Mutations in a minibinder against a Loigolactobacillus oxidoreductase

The target is an NADPH quinone reductase-like Zn-dependent oxidoreductase from Loigolactobacillus.

Target sequence: MQSFGFNHFGDATVFETIEQPTPTLSPIRVLLDVAGFALNPYDAALRRGEHAVDRPLAFPIVPGTDVIGTIRAVGEQVTDYEVGDLVVGHSNLGAYAEQVALSHNKIAKVPKCQLTHR

Starting binder sequence: MKRIFEFVFENSEDAYDLMLALIRVMRYGPDVEIEDISEEALAALARSGDYIGASFYFRKERTVYFVFKNKKTGRIRIYRRRV

The predicted pose of the binder on its target:
């Protein structure tokens, strides 16, 4: 699956498309088809290397923590969500991608509209 | 791709709430219009200090959305740039 990430620190020009395996689904996790992701200051700081000491990560680094997507699969212990649910979530990196996996405790269903015809 | 990641709000607080506001507008079509914005106008809004803001990339649309919330009134303005 395709992601946006970087193989070295720098300005925004360091981003490239990175091919990655589909995230592994564990019993407590869900797999999202990512619709969109936030572009947060933390992501830019990580890209600039400002967290290289306090959070050493191996390259390539794929950022992204705030995500909206549709559940593609659920782990065998997940009973509170189902395939097709539109959710928002907080991932431990990896949202700059086609797919992301995260704990069912880190997602919530998108609230329904209060007024459907007004 | 570079145009997706070049602009990030320094005053990016409550991105979750701003993301929900964007999704509501996109799915249900309320009164808030989503308007195209120049890079220059976007930078001016970000510098003003009157707003909290967040930006979001949507893959299928290949579009960055910029959601601004007025700090005093709570009113939402939504802009976009196709990439």
């Amino acid at each position: 699956m395709q992601s946006f990430g970087f193989n070295h620190f720098g300005d925004a020009t360091v981003f490239e498309t990175i091919e990655q395996p589909t995230p592994t689904l564990s019993p407590i996790r869900v797999l999202l088809d990512v619709a969109g992701f936030a572009l947060n200051p933390y992501d830019a700081a990580l890209r600039r290397g400002e967290h290289a000491v306090d959070r050493p990560l191996a390259f390539p680094i794929v950022p992204g923590t705030d995500v909206i997507g549709t559940i593609r699969a659920v782990g065998e212990q997940v009973t509170d969500y189902e395939v097709g649910d539109l959710v928002v979530g907080h991932s431990n990196l990896g949202a700059y991608a086609e797919q992301v996996a995260l704990s069912h405790n880190k997602i919530a269903k998108v609230p329904k509209c209060q007024l459907t015809h007004r | 791709m570079k145009r997706i990641f070049e602009f990030v709000f320094e005053n990016s607080e409550d991105a979750y709430d701003l993301m929900l506001a964007l999704i509501r507008v996109m799915r249900y079509g309320p009164d808030v219009e989503i308007e195209d914005i120049s890079e220059e106008a976007l930078a001016a809004l970000a510098r003003s200090g009157d707003y909290i803001g967040a930006s979001f990339y949507f893959r299928k649309e290949r579009t960055v959305y910029f959601v601004f919330k007025n700090k005093k009134t709570g009113r939402i303005r939504i802009y976009r740039r196709r990439v």

All structures and binding effects described here are computed predictions, not laboratory measurements.

1. In silico, the V8L/Y16F/S55A variant's affinity declines relative to the starting design, which remains the parent sequence. In a binder loop, Leu8 keeps target Leu39 but trades Asn40 and Pro41 for Ala44. Binder Phe16 still meets target Val88, and Ala55 adds packing against target Leu39. No single mutation can be blamed.

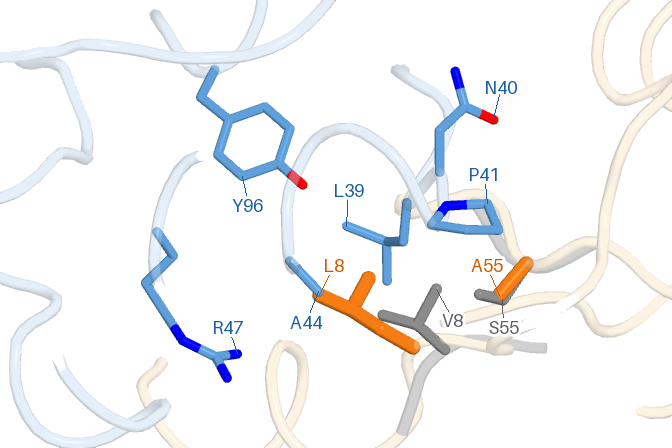
V8L and S55A near target Leu39, Asn40, Pro41 and Ala44, with old side chains gray, new ones orange and target residues blue. The close-ups each come from a single predicted structure, whose polar contacts are dashed; the discussion ignores those that don't recur across predictions.

2. The short version for F5L/E6M/S55V: much worse predicted binding. The variant cannot be placed reliably on the target. In the parent sequence, Phe5 of the first helix rests against target Phe4, Phe15, Leu39 and Tyr96, a largely aromatic patch that leucine may fill poorly. Branching at binder position 55 could also contribute.

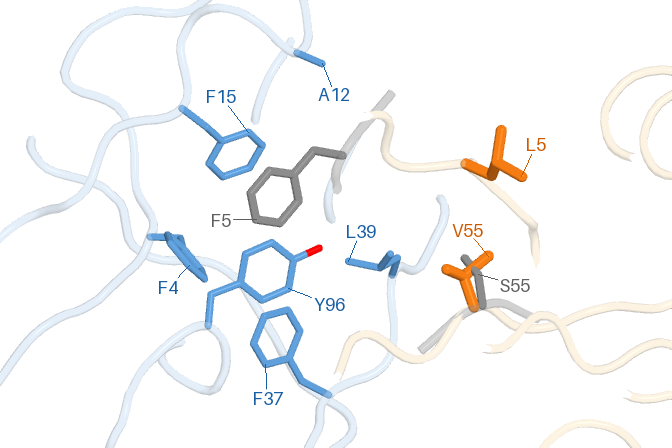
F5L and S55V overlaid on the parent pose, near target Phe15, Leu39 and Tyr96.

3. The M19L/R59P variant is predicted to gain affinity and becomes the parent sequence. In the binder's second helix, Leu19 keeps target Ile68 but leaves Asp66, Val67 and Val88. Pro59, just past the first strand, lies against target Phe37, giving up arginine's salt bridge to Glu98 and hydrogen bonds to the Val34 and Ala35 backbones. Binder Tyr57 gains target Leu39. The contacts alone do not explain the improvement; less flexible residues may help.

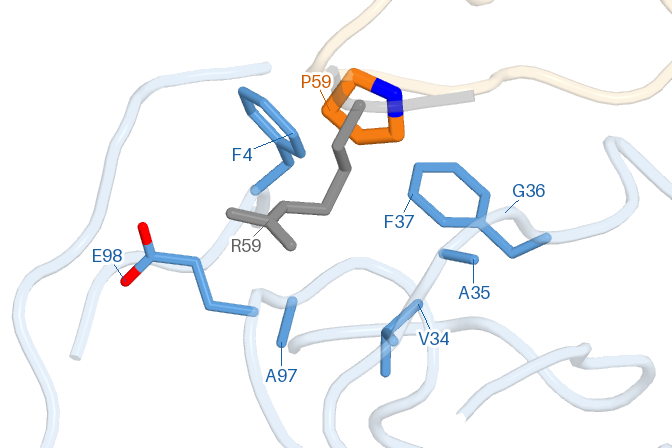
R59P beside target Val34, Ala35, Phe37 and Glu98.

4. In silico, the E6L/L20A variant's affinity falls sharply below that of the parent sequence. Binder position 6 only grazes target Ala12 before and after, whereas Ala20, in the second helix, loses leucine's contact with target Val88. That missing hydrophobic packing is the more plausible cause.

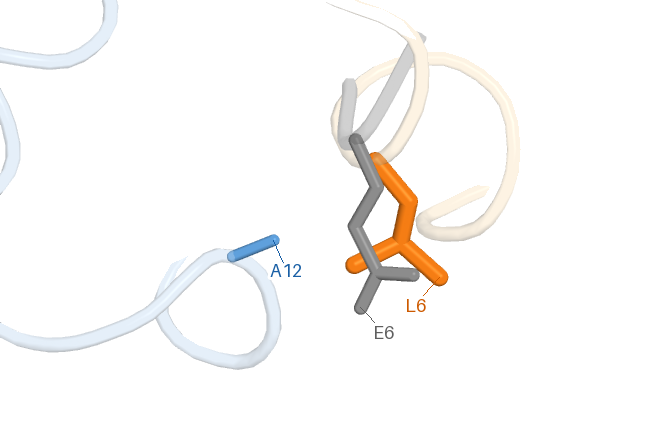
E6L beside target Ala12.

5. For M26K/S55A, the predicted result is no change in binding, and neither mutation is kept. Binder position 26 makes no lasting target contact in either form. Ala55, in the first strand, retains the backbone hydrogen bond to target Leu39 and adds packing there, without evident benefit.

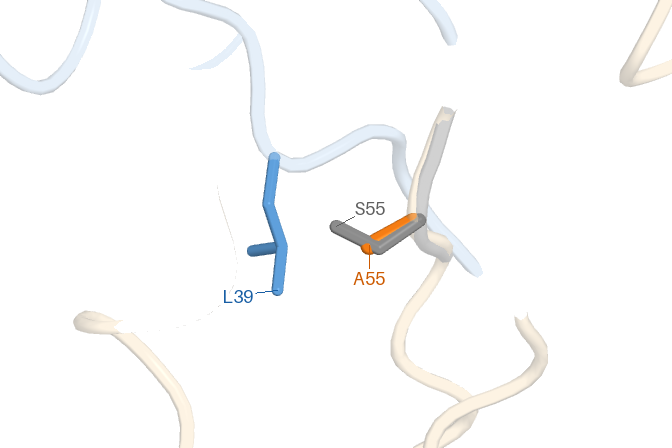
S55A beside target Leu39.

6. The M1F/F7V/F58W variant is expected to lose much of its affinity. The binder shifts, and its residue 1 releases target Phe4, Phe15, Glu16 and Thr17, while position 7 stays peripheral. In the first strand, Trp58 loses phenylalanine's contacts with target Ala35, Gly36 and Ile68, perhaps because the larger ring fits poorly.

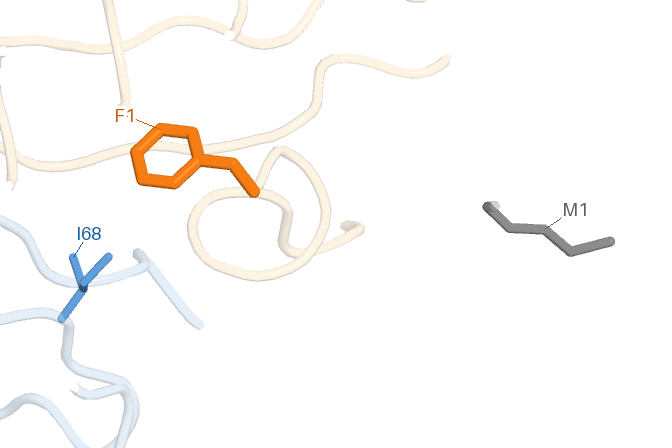
M1F with target Ile68, the old binder overlaid on the new pose.

7. Computed affinity for Y57I/F58M drops steeply, and no dependable complex emerges. In the parent sequence, Tyr57 pairs its backbone with target Phe37 and leans on Phe37 and Leu39, while Phe58 covers target Ala35 and Gly36. Removing both rings probably weakens the packing that supports this strand pairing.

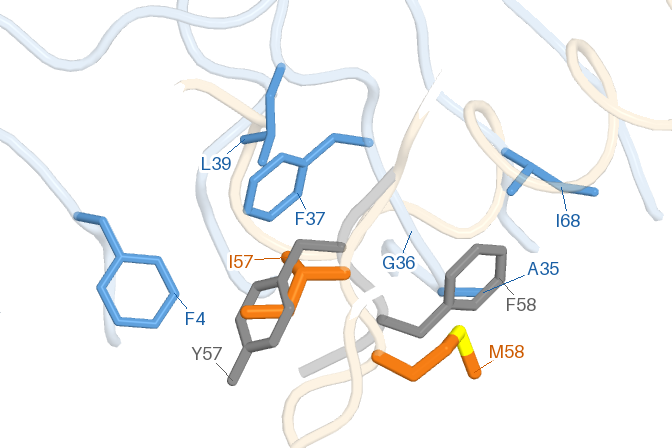
Y57I and F58M overlaid on the parent pose, near target Gly36, Phe37 and Ile68.

8. In short, A15S/L20S/S55A is predicted to bind worse. Ser15, in the binder's second helix, gains a hydrogen bond to target Asp66, but Ser20 scarcely reaches target Val88. Since S55A appears harmless in step 5, the lost leucine packing may outweigh the new polar contact.

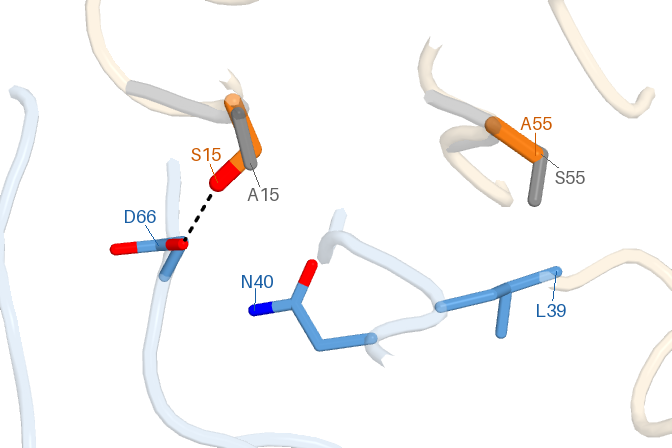
S55A and A15S near target Leu39, Asn40 and Asp66.

9. The E10D/Y57P/F58E variant is predicted to suffer a large loss of affinity, and its placement is uncertain. Binder loop position 10 is marginal to the interface, so the strand mutations are likelier causes. Proline lacks the amide hydrogen used in strand pairing, and glutamate would bring charge to the target's nonpolar Ala35, Gly36 and Ile68.

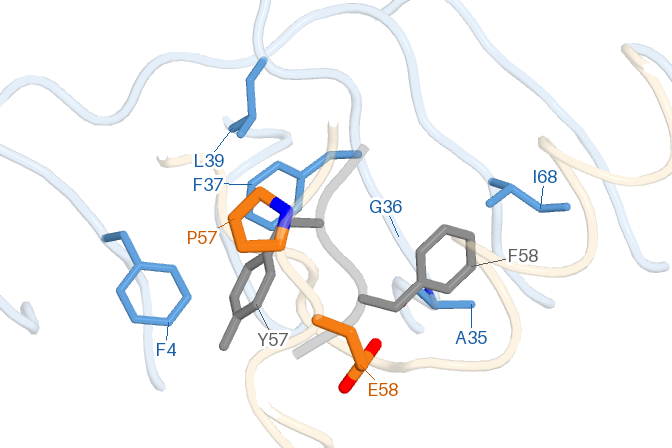
Y57P and F58E overlaid on the parent pose, near target Ala35, Phe37 and Ile68.

10. In silico, the K2R/R24L/S55T variant's affinity declines greatly. Yet binder Arg2 reaches target Thr13, Leu24 adds target Pro111, and Thr55 packs against target Leu39 while keeping its backbone bond. These contacts do not explain the loss, although threonine shares its branched shape with the valine of step 2.

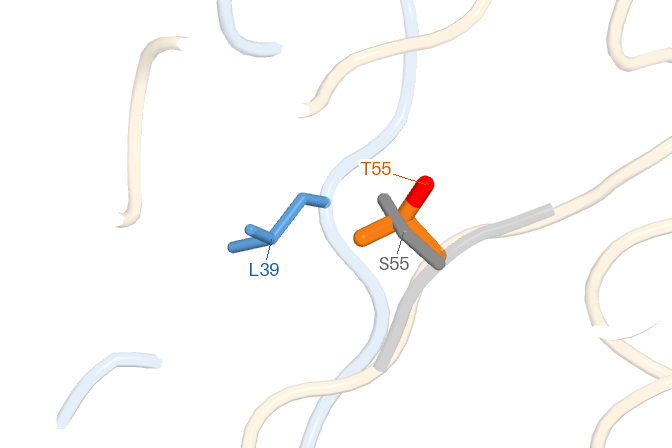
S55T beside target Leu39.

11. The short version for L19W/S55W: far weaker predicted binding. Binder Trp19 spans target Asp66, Val67, Ile68 and Val88, and Trp55 lies against target Leu39. However, binder Leu20 loses target Val88, and Met1 loses target Glu16 and Thr17. The bulky rings may disturb the surrounding fit despite their own added contacts.

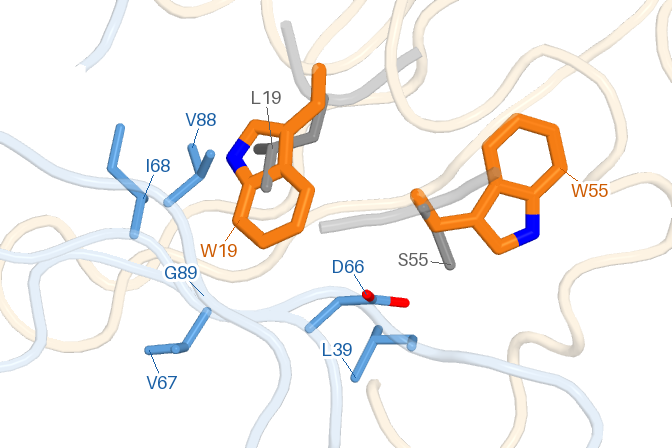
L19W and S55W near target Leu39, Asp66, Ile68 and Val88.

12. The F7H/F56Y/P59G variant is expected to bind far more weakly, and no credible bound arrangement results. In the parent sequence, strand residue Phe56 sits against target Phe37 and Ala38, where an added hydroxyl may be hard to accommodate. Gly59 also removes the proline ring that meets target Phe37. Neither effect is separable from F7H.

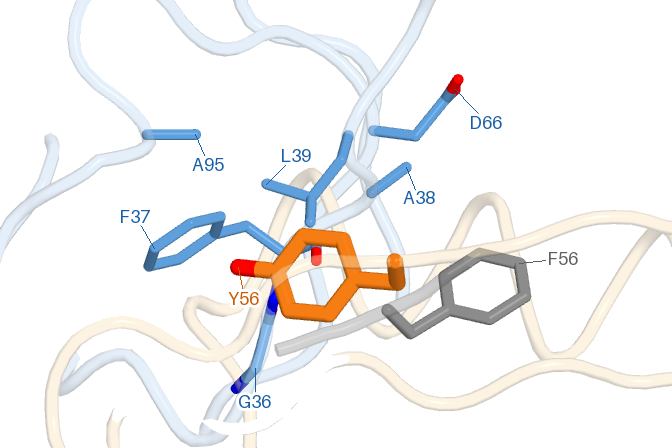
F56Y overlaid on the parent pose, near target Phe37 and Ala38.

13. Modelled affinity for M1R/F5M declines relative to the parent sequence. Binder Arg1 has no stable target contact, and Met5 keeps target Phe15 and Tyr96 but loses Phe4, Phe37 and Leu39. Both mutations remove packing without supplying new interactions, which may explain the decline.

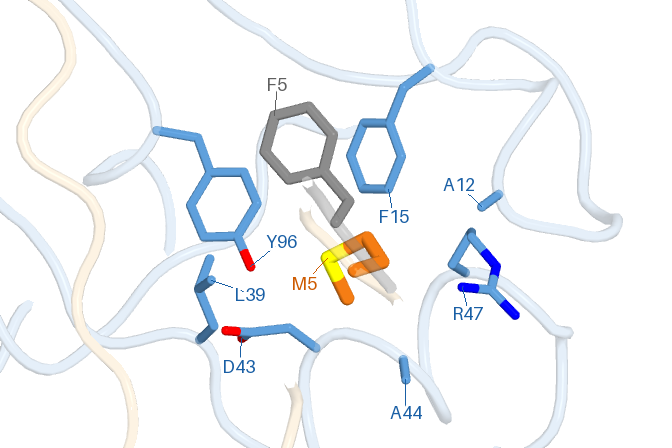
F5M near target Phe15, Leu39 and Tyr96.

14. For M1S/E6W/R24Y, the expected result is worse binding. Binder Trp6 gains target Asp11 and Ala12, and Tyr24 exchanges target Gln114 for Cys113 and Leu115. Ser1, however, loses methionine's packing, and the new aromatic contacts apparently do not compensate.

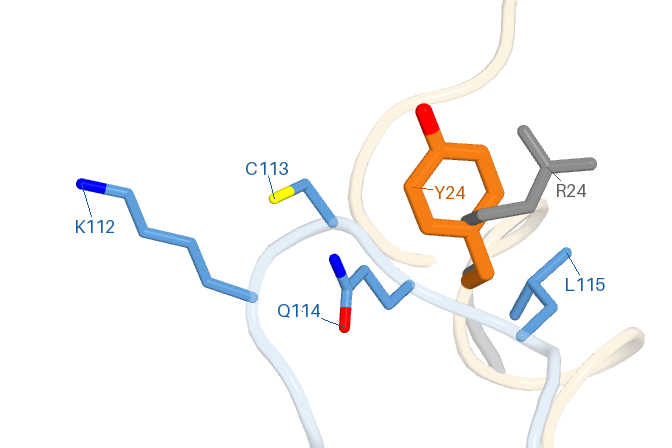
R24Y near target Cys113, Gln114 and Leu115.

15. The F56K/P59L variant is predicted to lose affinity heavily, with no well-defined complex. Lysine would put a charge where binder Phe56 meets the target's nonpolar Phe37 and Ala38, and leucine removes proline's backbone constraint. As in step 12, both positions change together, so their roles remain entangled.

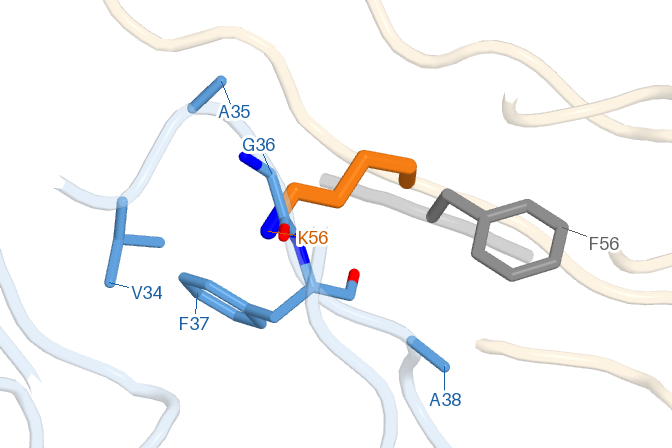
F56K overlaid on the parent pose, near target Phe37 and Ala38.

16. In silico, the M1D/I23F/S55W variant's affinity falls far below that of the parent sequence, and its position is unresolved. Asp1 replaces a nonpolar contact with a charge, while Phe23 adds bulk where the second helix meets target Ile68 and Val110. Trp55 recurs from step 11. Any of these could be responsible.

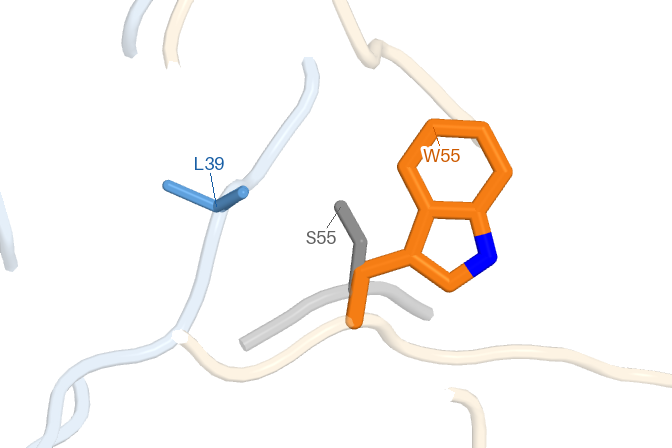
S55W beside target Leu39.

17. In short, L20R/F58M/K69E is expected to bind much worse. Binder Arg20 still reaches target Val88, and position 69, in the second strand, stays out of steady contact. Met58 only brushes target Ala35, Gly36 and Ile68, suggesting that a flexible chain substitutes poorly for the flat phenyl ring.

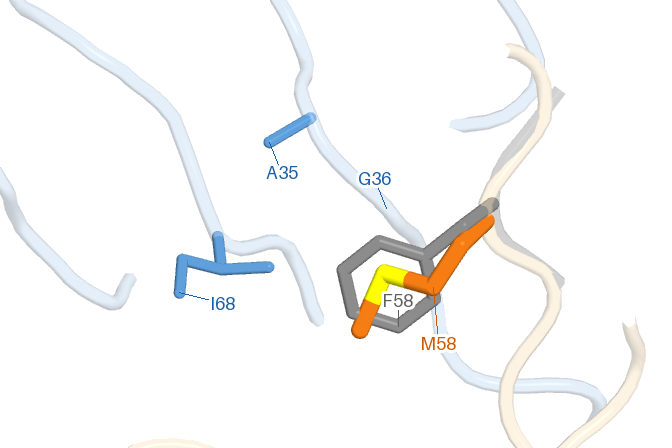
F58M near target Ala35, Gly36 and Ile68.

18. The F5H/I23G/R27K variant is predicted to gain affinity and becomes the parent sequence. Binder His5 keeps target Phe15 and Tyr96, trades Phe4, Phe37 and Leu39 for Asp43 and Ala44, and hydrogen-bonds to Arg47 and Tyr96. Gly23 largely withdraws from target Ile68 and Val110, Lys27 retains target Leu86, and binder Tyr16 gains a hydrogen bond to the target's Val88 backbone. A polar ring plausibly suits the mixed aromatic and charged site, although no mutation is tested alone.

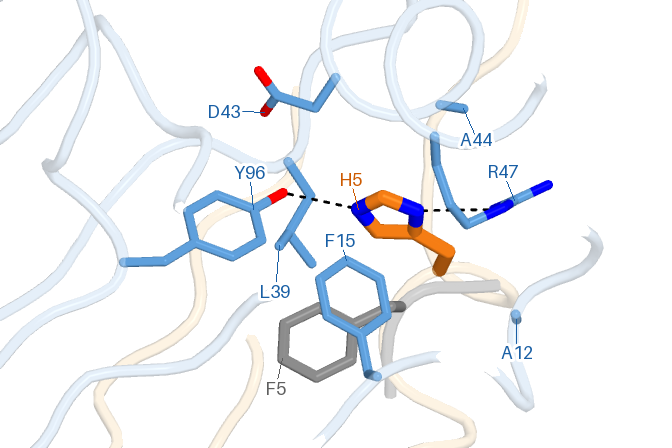
F5H near target Phe15, Asp43, Arg47 and Tyr96.

19. In silico, the F9Q/S55A variant's affinity is on par with that of the parent sequence, which is retained. Binder loop residue 9 only skims target Leu39 and Pro41 in either form. Ala55 again adds packing against target Leu39 without a predicted gain.

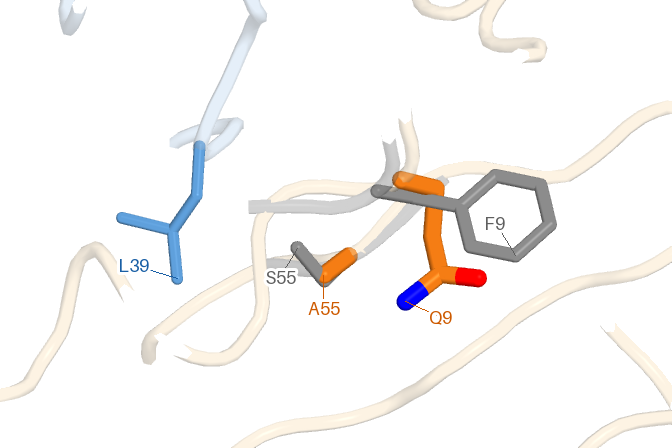
S55A and F9Q with target Leu39.

The best design comes from step 18 and carries F5H, M19L, I23G, R27K and R59P. It is predicted to bind better than the starting design, with a confidently modelled interface.

Final sequence: MKRIHEFVFENSEDAYDLLLALGRVMKYGPDVEIEDISEEALAALARSGDYIGASFYFPKERTVYFVFKNKKTGRIRIYRRRV

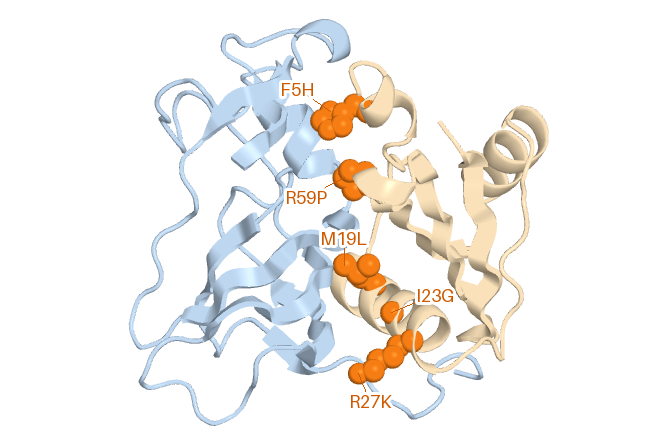
The final complex, with the target pale blue, the binder pale orange and side chains that differ from the start as orange spheres.

The predictions favor a binder strand whose residues 55 and 57 pair with the backbones of target Leu39 and Phe37. Position 55 suits serine or alanine; every variant with valine, threonine or tryptophan there fares much worse. Binder Phe56, Tyr57, Phe58 and Pro59 cover the nonpolar surface around target Ala35 to Leu39 and Ile68. Replacing them always accompanies large predicted losses, although never as an isolated mutation.

Near the binder's amino terminus, the predictions favor Met1 against target Phe4 and a hydrogen-bonding ring, His5, beside target Arg47 and Tyr96. In the second helix, they favor Tyr16, Leu19 and Leu20 around target Val88, and tolerate glycine at 23. They disfavor variants with charge in the strand's nonpolar contacts, extra bulk at 19 or 23, or small or polar residues at 20.